# Editing a nanobody against a bacterial S24/S26 peptidase domain

A glutamate stands on a strand of the target, bringing negative charge to a site rich in threonines and aliphatic side chains. The target is a bacterial peptidase S24/S26A/S26B/S26C domain-containing protein, and the binder is a nanobody. Every verdict on binding comes from scoring a modelled interface, so structures and outcomes are computed, not measured.

Target: MGWATGHIAKLKGGETVIFRPRGGSMTGKIESGQLCTVEPIADLSALNVGDIVLCKVNGNEYLHLVKAIQGQRFQIGNNRGFINGWIGPSAIYGICTRVEA

Starting nanobody: QVQLVESGGGLVQAGDSLRLACAASGIIDRIIHTGWFRQAPGKEREYIARINSNGRYTYYADSVKGRYTISRDNAKNTAYLQMNSLKPEDTANYYCAALVLEEDSSGVDLTYYWGQGTQVTVSS

Computed backbone of the complex, before any changes:
């Protein structure tokens, strides 16, 4: 029922997705309406702080930044200073690899 | 309009190694990832390995994990599949495939482009 539910289902099946997210929470990295390419990620050890992931935090779907990594725990936040929380690897579905007009 | 040309296939003995190459040409700036499928006679095509365009994210099918390594040389627009410890079960036609982001009058979409295939035969 969330905005990314269909994308998450495709990513879980190994399928790359494209979409144009709306909103200002990622301004400076993703402007509202820019085309984002999100690829499935099989090895979460490849993630770095600063990567943009499609994930769930407390049941809500976000395309947001990895702010910190501690073992198998990932802190998620937007580009406006808000921290969504910490999540485990099962709540990360894909990584944004391209942003373009 | 992407063209993919595979090379490096051949006949080898079990336990040998081979390196396949997939050279991309044409409008290549929107390739999302490149990888290989394989198809043995009478079997469905199997997606075996993939690497995204920046080289950071890979996928391997369980059937080849630990034995195959995918890599890329962005200066040459070429992806490589290093195949080690080859088994007769690896005998197949190997197809390079690239997922490409395309834009036309009907919108933006993701399209697979395919090479012609290169045969790998592993004798016991």
């Amino acid at each position: 029922m969330g905005w990314a539910t269909g994308h998450i289902a495709k990513l879980k099946g190994g399928e790359t997705v494209i979409f144009r997210p709306r909103g200002g929470s990622m301004t400076g990295k993703i402007e509202s309406g820019q085309l984002c390419t999100v690829e499935p990620i099989a090895d979460l050890s490849a993630l770095n702080v600063g990567d943009i992931v499609l994930c769930k935090v407390n049941g809500n779907e976000y395309l947001h930044l990895v702010k910190a990594i501690q073992g198998q725990r990932f802190q998620i936040g937007n580009n406006r200073g808000f921290i969504n929380g910490w999540i485990g690897p099962s709540a990360i579905y894909g990584i944004c690899t391209r942003v373009e007009a | 309009q992407v063209q993919l040309v595979e090379s490096g296939g051949g006949l080898v003995q079990a336990g040998d190694s081979l390196r396949l190459a997939c050279a991309a040409s044409g409008i290549i700036d929107r390739i999302i990832h490149t990888g290989w499928f394989r198809q043995a006679p009478g079997k469905e095509r199997e997606y075996i390995a993939r690497i995204n365009s920046n080289g950071r994210y890979t996928y391997y099918a369980d059937s080849v994990k630990g034995r195959y390594t995918i890599s890329r040389d962005n200066a040459k627009n070429t992806a490589y599949l290093q195949m080690n410890s080859l088994k007769p079960e690896d005998t197949a036609n190997y197809y390079c495939a690239a997922l490409v982001l395309e834009e036309d009058s009907s919108g933006v979409d993701l399209t697979y482009y395919w090479g012609q295939g290169t045969q790998v035969t592993v004798s016991s």

Numbering is sequential along each chain. Each mutant is built on and compared with the template, the best design so far.

## Ile32→His

Ile32, in the binder's CDR1, packs against target Thr37 and Glu39. Histidine here is predicted to be severely damaging. No reliable pose emerges, perhaps because a flat, polar ring fits poorly where a branched hydrocarbon sits.

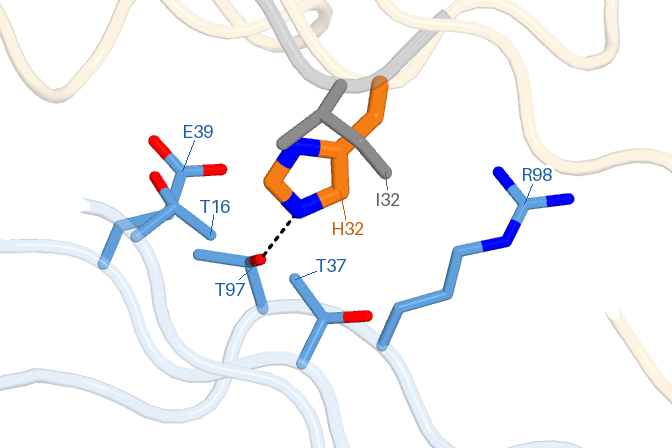
Ile32→His near target Thr37, Glu39 and Arg98, with the old side chain gray, the new one orange and target residues blue. Only one of the repeated predictions is pictured each time, with dashes for its possible hydrogen bonds; the discussion ignores those that don't recur across predictions.

## Asp109→Thr

Asp109 in CDR3 only grazes target Ile18. The threonine mutant is a better predicted binder and becomes the template. Its contact is just as faint and does not explain the gain, though shedding a charge near a hydrophobic residue may help.

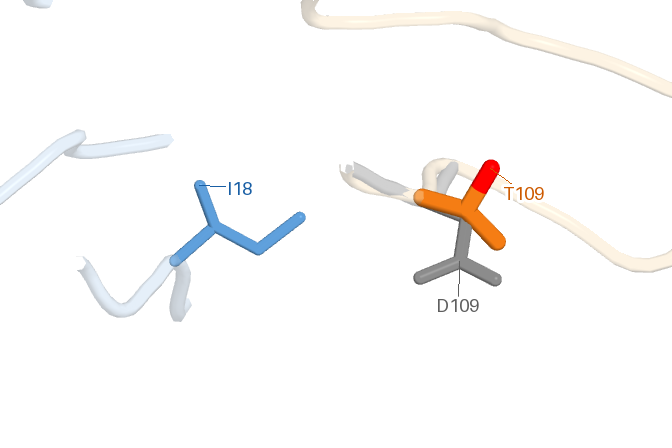
Asp109→Thr beside target Ile18.

## Thr58→Ile + Leu101→Tyr

Thr58 in CDR2 brushes target Ala42, while Leu101 in CDR3 rests on target Ile18 and Leu35. The mutant is inferior by the score. Tyr101 keeps that packing and hydrogen-bonds to target Glu100, and new polar contacts reach target Arg20 and Arg98. However, binder Arg30 loses its salt bridge to Glu100, and binder Ile32 leaves Glu39. Disturbing CDR1 may cost more than the new bonds repay.

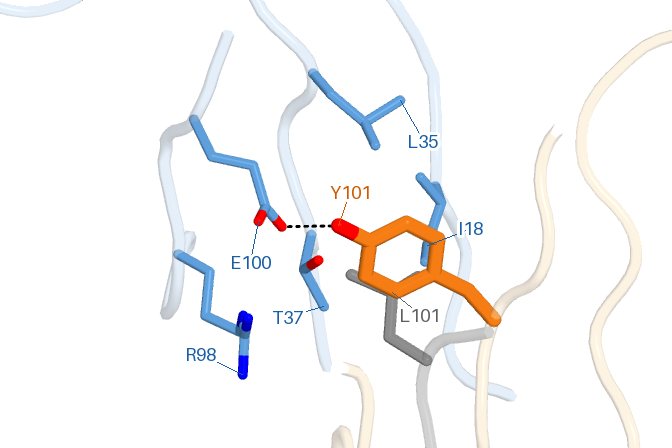
Leu101→Tyr with target Ile18, Leu35 and Glu100.

## Asn52→Ser

Asn52 in CDR2 lies lightly against target Glu39 and Thr97. Serine is predicted to be tolerated, with no real change, and the template stays. Ser52 skims only Glu39, suggesting that the amide adds little in this design.

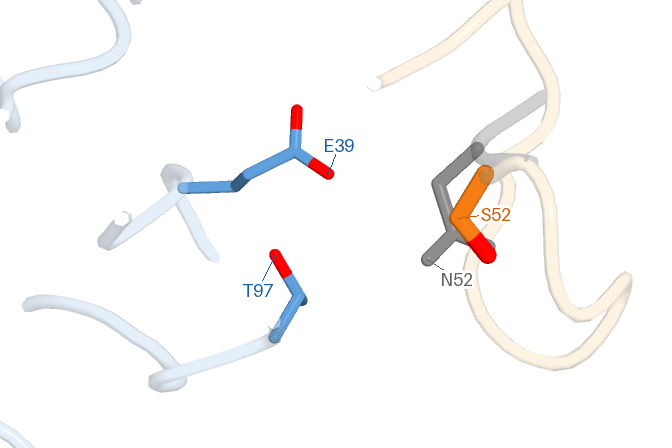
Asn52→Ser near target Glu39 and Thr97.

## Arg30→Asp + His33→Lys + Asn52→Tyr + Arg56→His

The binder's Arg30 pairs with target Glu100, close to the like-charged Arg98. Its Arg56 pairs with target Asp51 and hydrogen-bonds to the Ala46 backbone. Binder His33 and Asn52 both graze target Glu39. This mutant is a far poorer predicted binder, with no dependable pose. Removing both arginines is a plausible cause, but the edits cannot be separated.

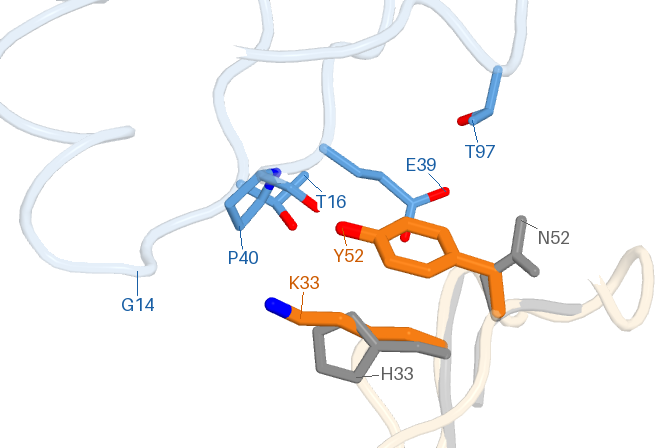
Asn52→Tyr and His33→Lys, laid onto the template's pose near target Thr16, Glu39 and Thr97.

## Ile32→Asn

Binder Ile32 covers target Thr37 and Glu39. With asparagine, the nanobody is predicted to bind much more weakly, and its placement is uncertain. Asparagine is close to isoleucine in size, so the loss points to a need for nonpolar surface.

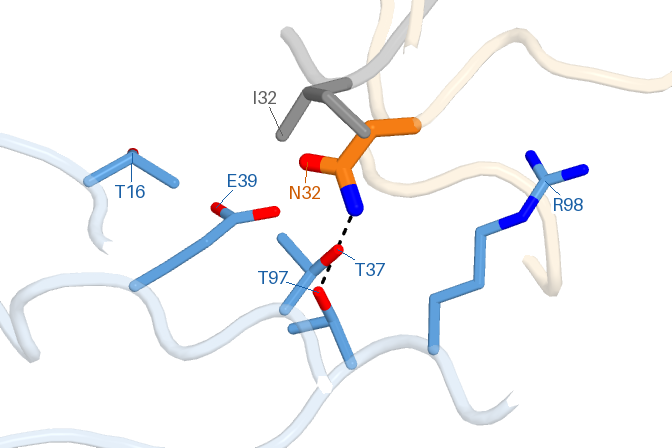
Ile32→Asn near target Thr37 and Glu39.

## Asp29→Trp + Arg30→Val + Ile32→Glu + Thr109→Val

In CDR1, Asp29 makes a backbone hydrogen bond with target Arg98, Arg30 pairs with target Glu100, and Ile32 packs on target Thr37 and Glu39. Binder Thr109 brushes target Ile18. The combination is far inferior by the score and yields no trustworthy pose. An acid at binder position 32 could repel Glu39, and the lost salt bridge may add to the harm.

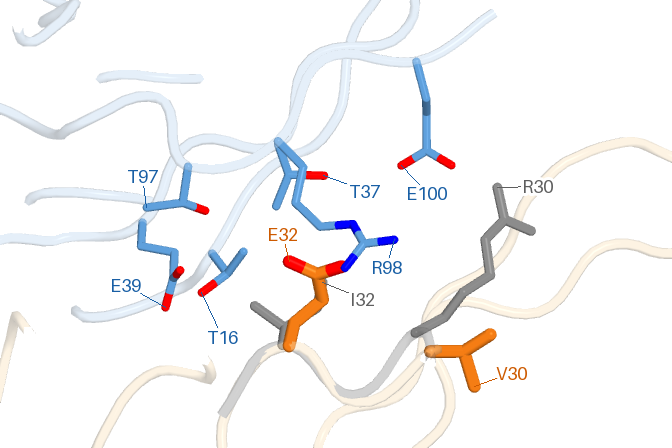
Ile32→Glu and Arg30→Val, laid onto the template's pose near target Glu39, Arg98 and Glu100.

## Tyr57→Phe + Glu103→Asp

Tyr57 in CDR2 packs on target Ala46, Ile95 and Thr97 and hydrogen-bonds to Asp51. Glu103 in CDR3 has no lasting target contact. The pair is predicted to be strongly advantageous and is carried forward. Phe57 gives up the hydrogen bond but reaches target Ile41, and binder Asn52 now packs on target Glu39. This largely nonpolar patch probably prefers a ring without a hydroxyl. Asp103 still makes no steady contact, though its share is not isolated.

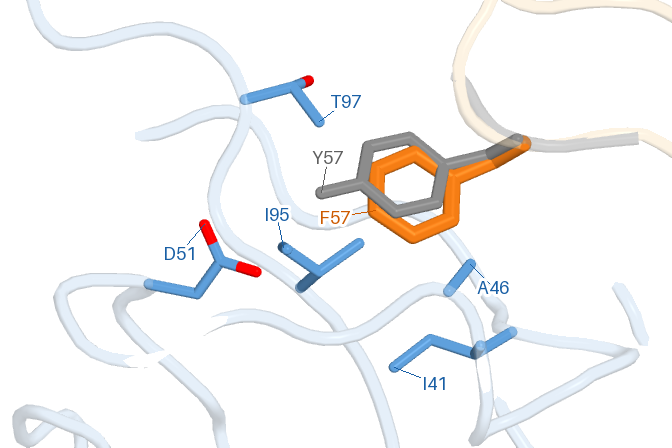
Tyr57→Phe among target Ile41, Ala46, Asp51, Ile95 and Thr97.

## Asn52→Leu + Leu99→Ala + Thr109→Asp + Leu110→Ile

Binder Asn52 now hydrogen-bonds to target Glu39. In CDR3, Leu99 rests on target Thr16, Leu110 covers Thr16 and Ile18, and Thr109 grazes Ile18. The mutant is predicted to bind far more weakly. Leu52 cannot make the hydrogen bond, although binder His33 gains one to Glu39. Ile110 keeps its contacts, but Ala99 loses Thr16, binder Leu101 leaves target Leu35, and binder Ile32 leaves Glu39. Thinner packing and the returning aspartate may both contribute.

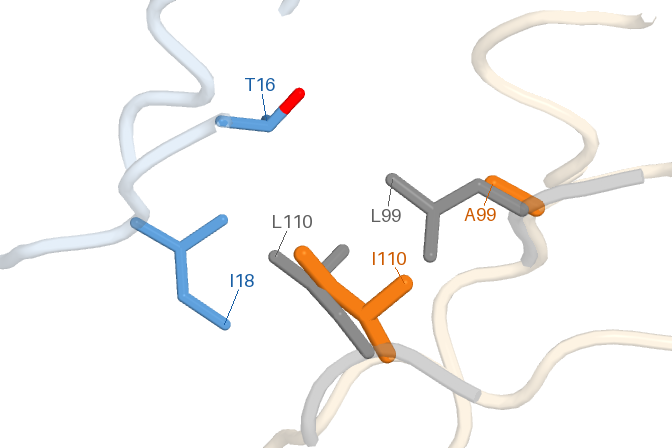
Leu110→Ile and Leu99→Ala beside target Thr16 and Ile18.

## Phe57→Tyr + Thr109→Asp

Binder Phe57 lies on target Ile41, Ala46, Ile95 and Thr97, while binder Thr109 skims target Ile18. Restoring both starting residues is predicted to be heavily damaging. Tyr57 regains its bond to target Asp51 but loses Ile41, and binder Asn52 loses its hold on target Glu39. This fits a preference for phenylalanine, though Asp109 probably bears part of the cost.

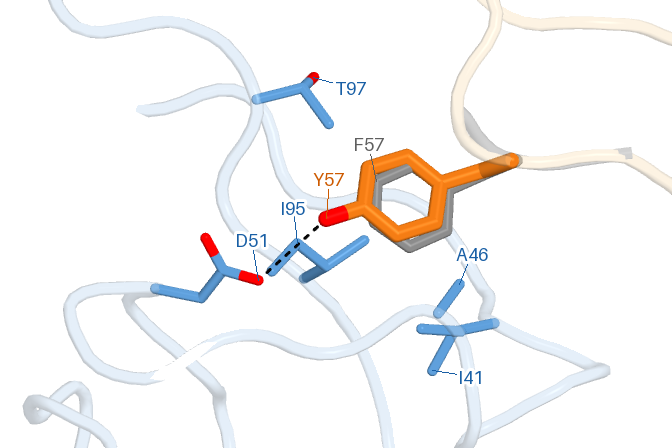
Phe57→Tyr with target Ile41, Asp51 and Ile95.

## Arg56→Leu + Thr109→Phe

Arg56 in CDR2 engages target Asp51 and the Ala46 backbone, while binder Thr109 is at the edge of target Ile18. By the score, the mutant is greatly inferior. Leu56 merely brushes Ala46, binder Phe57 slips off target Ile41, and Phe109 adds no real packing. The likeliest reason is that leucine supplies neither the charge nor the hydrogen-bond donors of arginine.

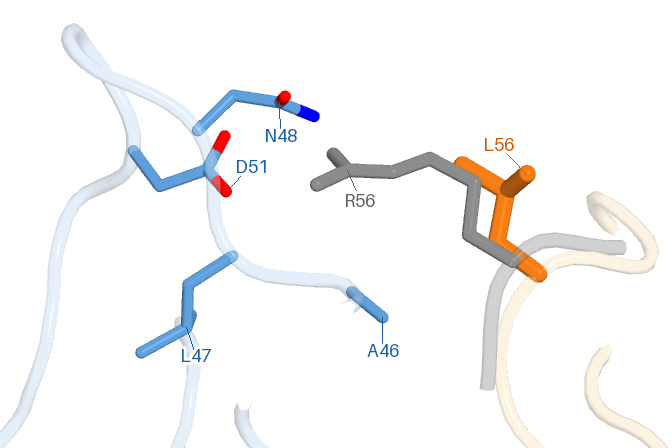
Arg56→Leu near target Ala46 and Asp51.

## Asn52→Arg + Thr58→Ile

Binder Asn52 packs against and hydrogen-bonds to target Glu39, and binder Thr58 grazes target Ala42. A much poorer predicted binder results, without a settled pose. Arginine complements the glutamate's charge but may be too large here. Ile58 could also be responsible, since it appears in an earlier inferior mutant.

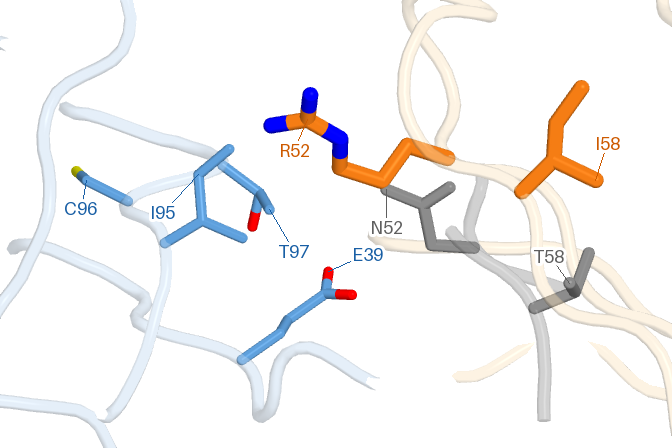
Asn52→Arg and Thr58→Ile near target Glu39, Ile95 and Thr97.

## Arg56→Gln + Phe57→Ile + Val108→Pro + Leu110→Ile

In CDR2, Arg56 pairs with target Asp51, and Phe57 fills the patch around target Ile95. In CDR3, Val108 covers target Ile18 and Leu35, and Leu110 covers Thr16 and Ile18. Predicted binding is far weaker, and no convincing pose appears. Losing the charge and the ring together may unseat CDR2, but no single edit can be blamed.

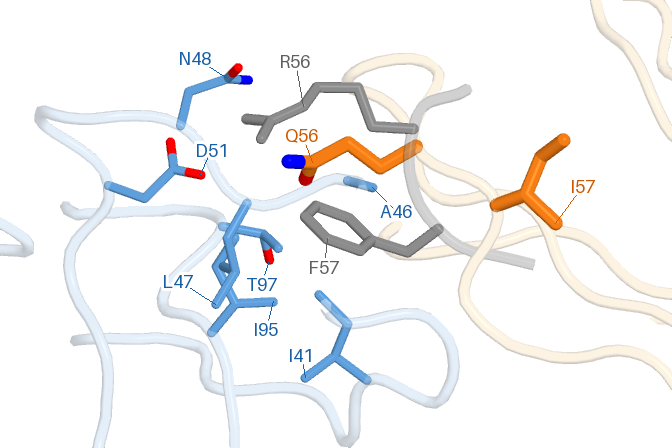
Phe57→Ile and Arg56→Gln near target Ala46, Asp51 and Ile95.

## Asp29→Asn + Arg56→Gln + Leu99→Glu + Leu101→Phe

The binder's Asp29 makes a backbone bond with target Arg98, and its Arg56 pairs with target Asp51. Its Leu99 packs on target Thr16, and its Leu101 on target Ile18 and Leu35. Together the edits are predicted to be very damaging, leaving the pose unresolved. The missing salt bridge and a charge in place of Leu99 are both reasonable suspects.

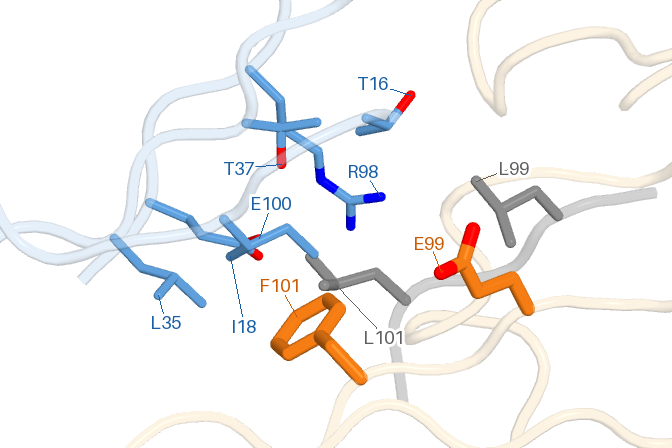
Leu101→Phe and Leu99→Glu near target Thr16, Ile18 and Leu35.

## Ile28→Thr + His33→Asn + Asn52→Ser + Val108→Pro

Binder Ile28 has no steady target contact. Binder His33 grazes target Thr16 and Glu39, Asn52 hydrogen-bonds to Glu39, and Val108 rests on target Ile18 and Leu35. The mutant is superior by the score and becomes the template. Asn33 takes over the bond to Glu39 as Ser52 draws back. Pro108 keeps valine's contacts and may stiffen CDR3, while Thr28 stays clear of the target. The gain belongs to the set as a whole.

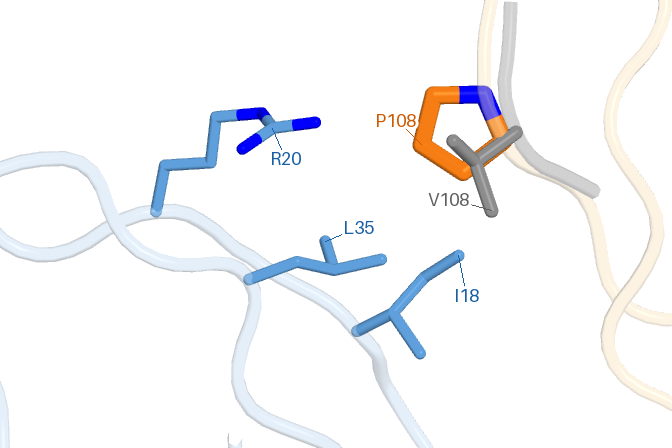
Val108→Pro with target Ile18, Arg20 and Leu35.

## Ser52→His

Binder Ser52 makes only glancing contact with target Glu39. Histidine makes the nanobody a far poorer predicted binder. His52 packs on and hydrogen-bonds to both target Glu39 and Thr97, but binder Phe57 loses its packing on Thr97. The larger side chain seems to crowd a more valuable contact, which would fit the poor showing of mutants carrying tyrosine, leucine or arginine here.

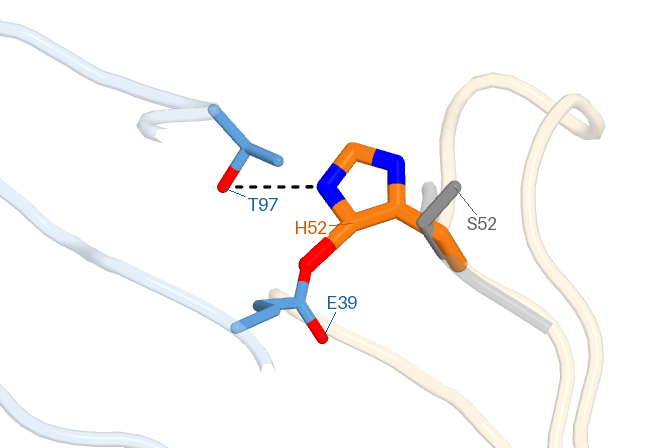
Ser52→His beside target Glu39 and Thr97.

## Asp29→Pro + Ile32→Ser + Asn54→Val + Arg56→Ile

Binder Asp29 makes its backbone bond with target Arg98, and Ile32 now packs on target Thr37, Glu39 and Arg98. In CDR2, Asn54 brushes target Thr97, and Arg56 holds target Asp51 and Ala46. The mutant is predicted to bind much more weakly and has no credible pose. It probably suffers from losing both the Ile32 packing and the Arg56 salt bridge.

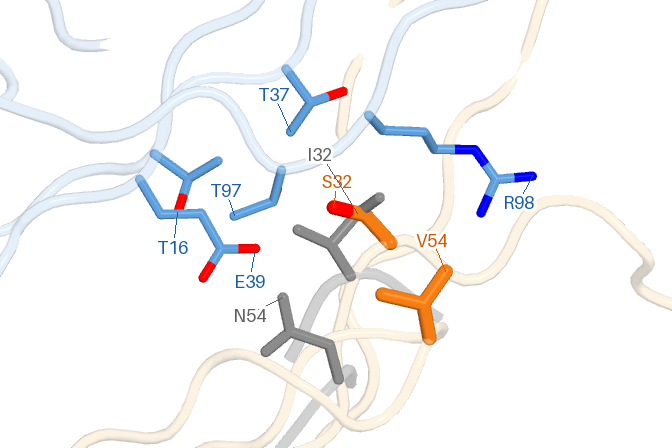
Ile32→Ser and Asn54→Val near target Thr37, Glu39, Thr97 and Arg98.

## The resulting design

The best design carries Ile28→Thr + His33→Asn + Asn52→Ser + Tyr57→Phe + Glu103→Asp + Val108→Pro + Asp109→Thr. It is predicted to bind far more tightly than the starting nanobody, and its interface is modelled with confidence.

Final nanobody: QVQLVESGGGLVQAGDSLRLACAASGITDRIINTGWFRQAPGKEREYIARISSNGRFTYYADSVKGRYTISRDNAKNTAYLQMNSLKPEDTANYYCAALVLEDDSSGPTLTYYWGQGTQVTVSS

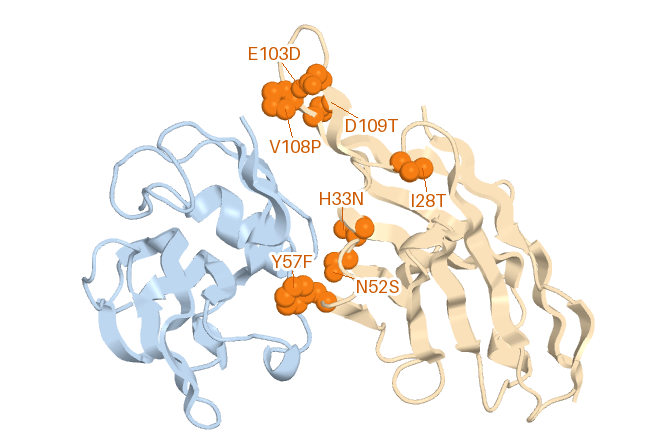
The whole final complex, with the target pale blue, the binder pale orange and side chains that differ from the start as orange spheres.

## What this target wants

The predictions favor nonpolar packing in three places. Binder Ile32 covers target Thr37, Glu39 and Arg98. Binder Phe57 sits on target Ala46, Ile95 and Thr97. In CDR3, Leu99, Leu101, Pro108 and Leu110 spread over the target's Thr16 to Ile18 stretch and Leu35.

They also favor keeping binder Arg56 opposite target Asp51 and binder Arg30 opposite target Glu100, although neither arginine is edited alone. Target Glu39 appears well served by a compact hydrogen-bond donor, such as asparagine at binder position 33 or 52. Threonine is preferred to aspartate at binder position 109.

The predictions argue against polar replacements for Ile32, bulky side chains at position 52 and, less directly, a hydroxyl on ring 57. Extra hydrogen bonds appear to be a poor trade when they displace existing packing.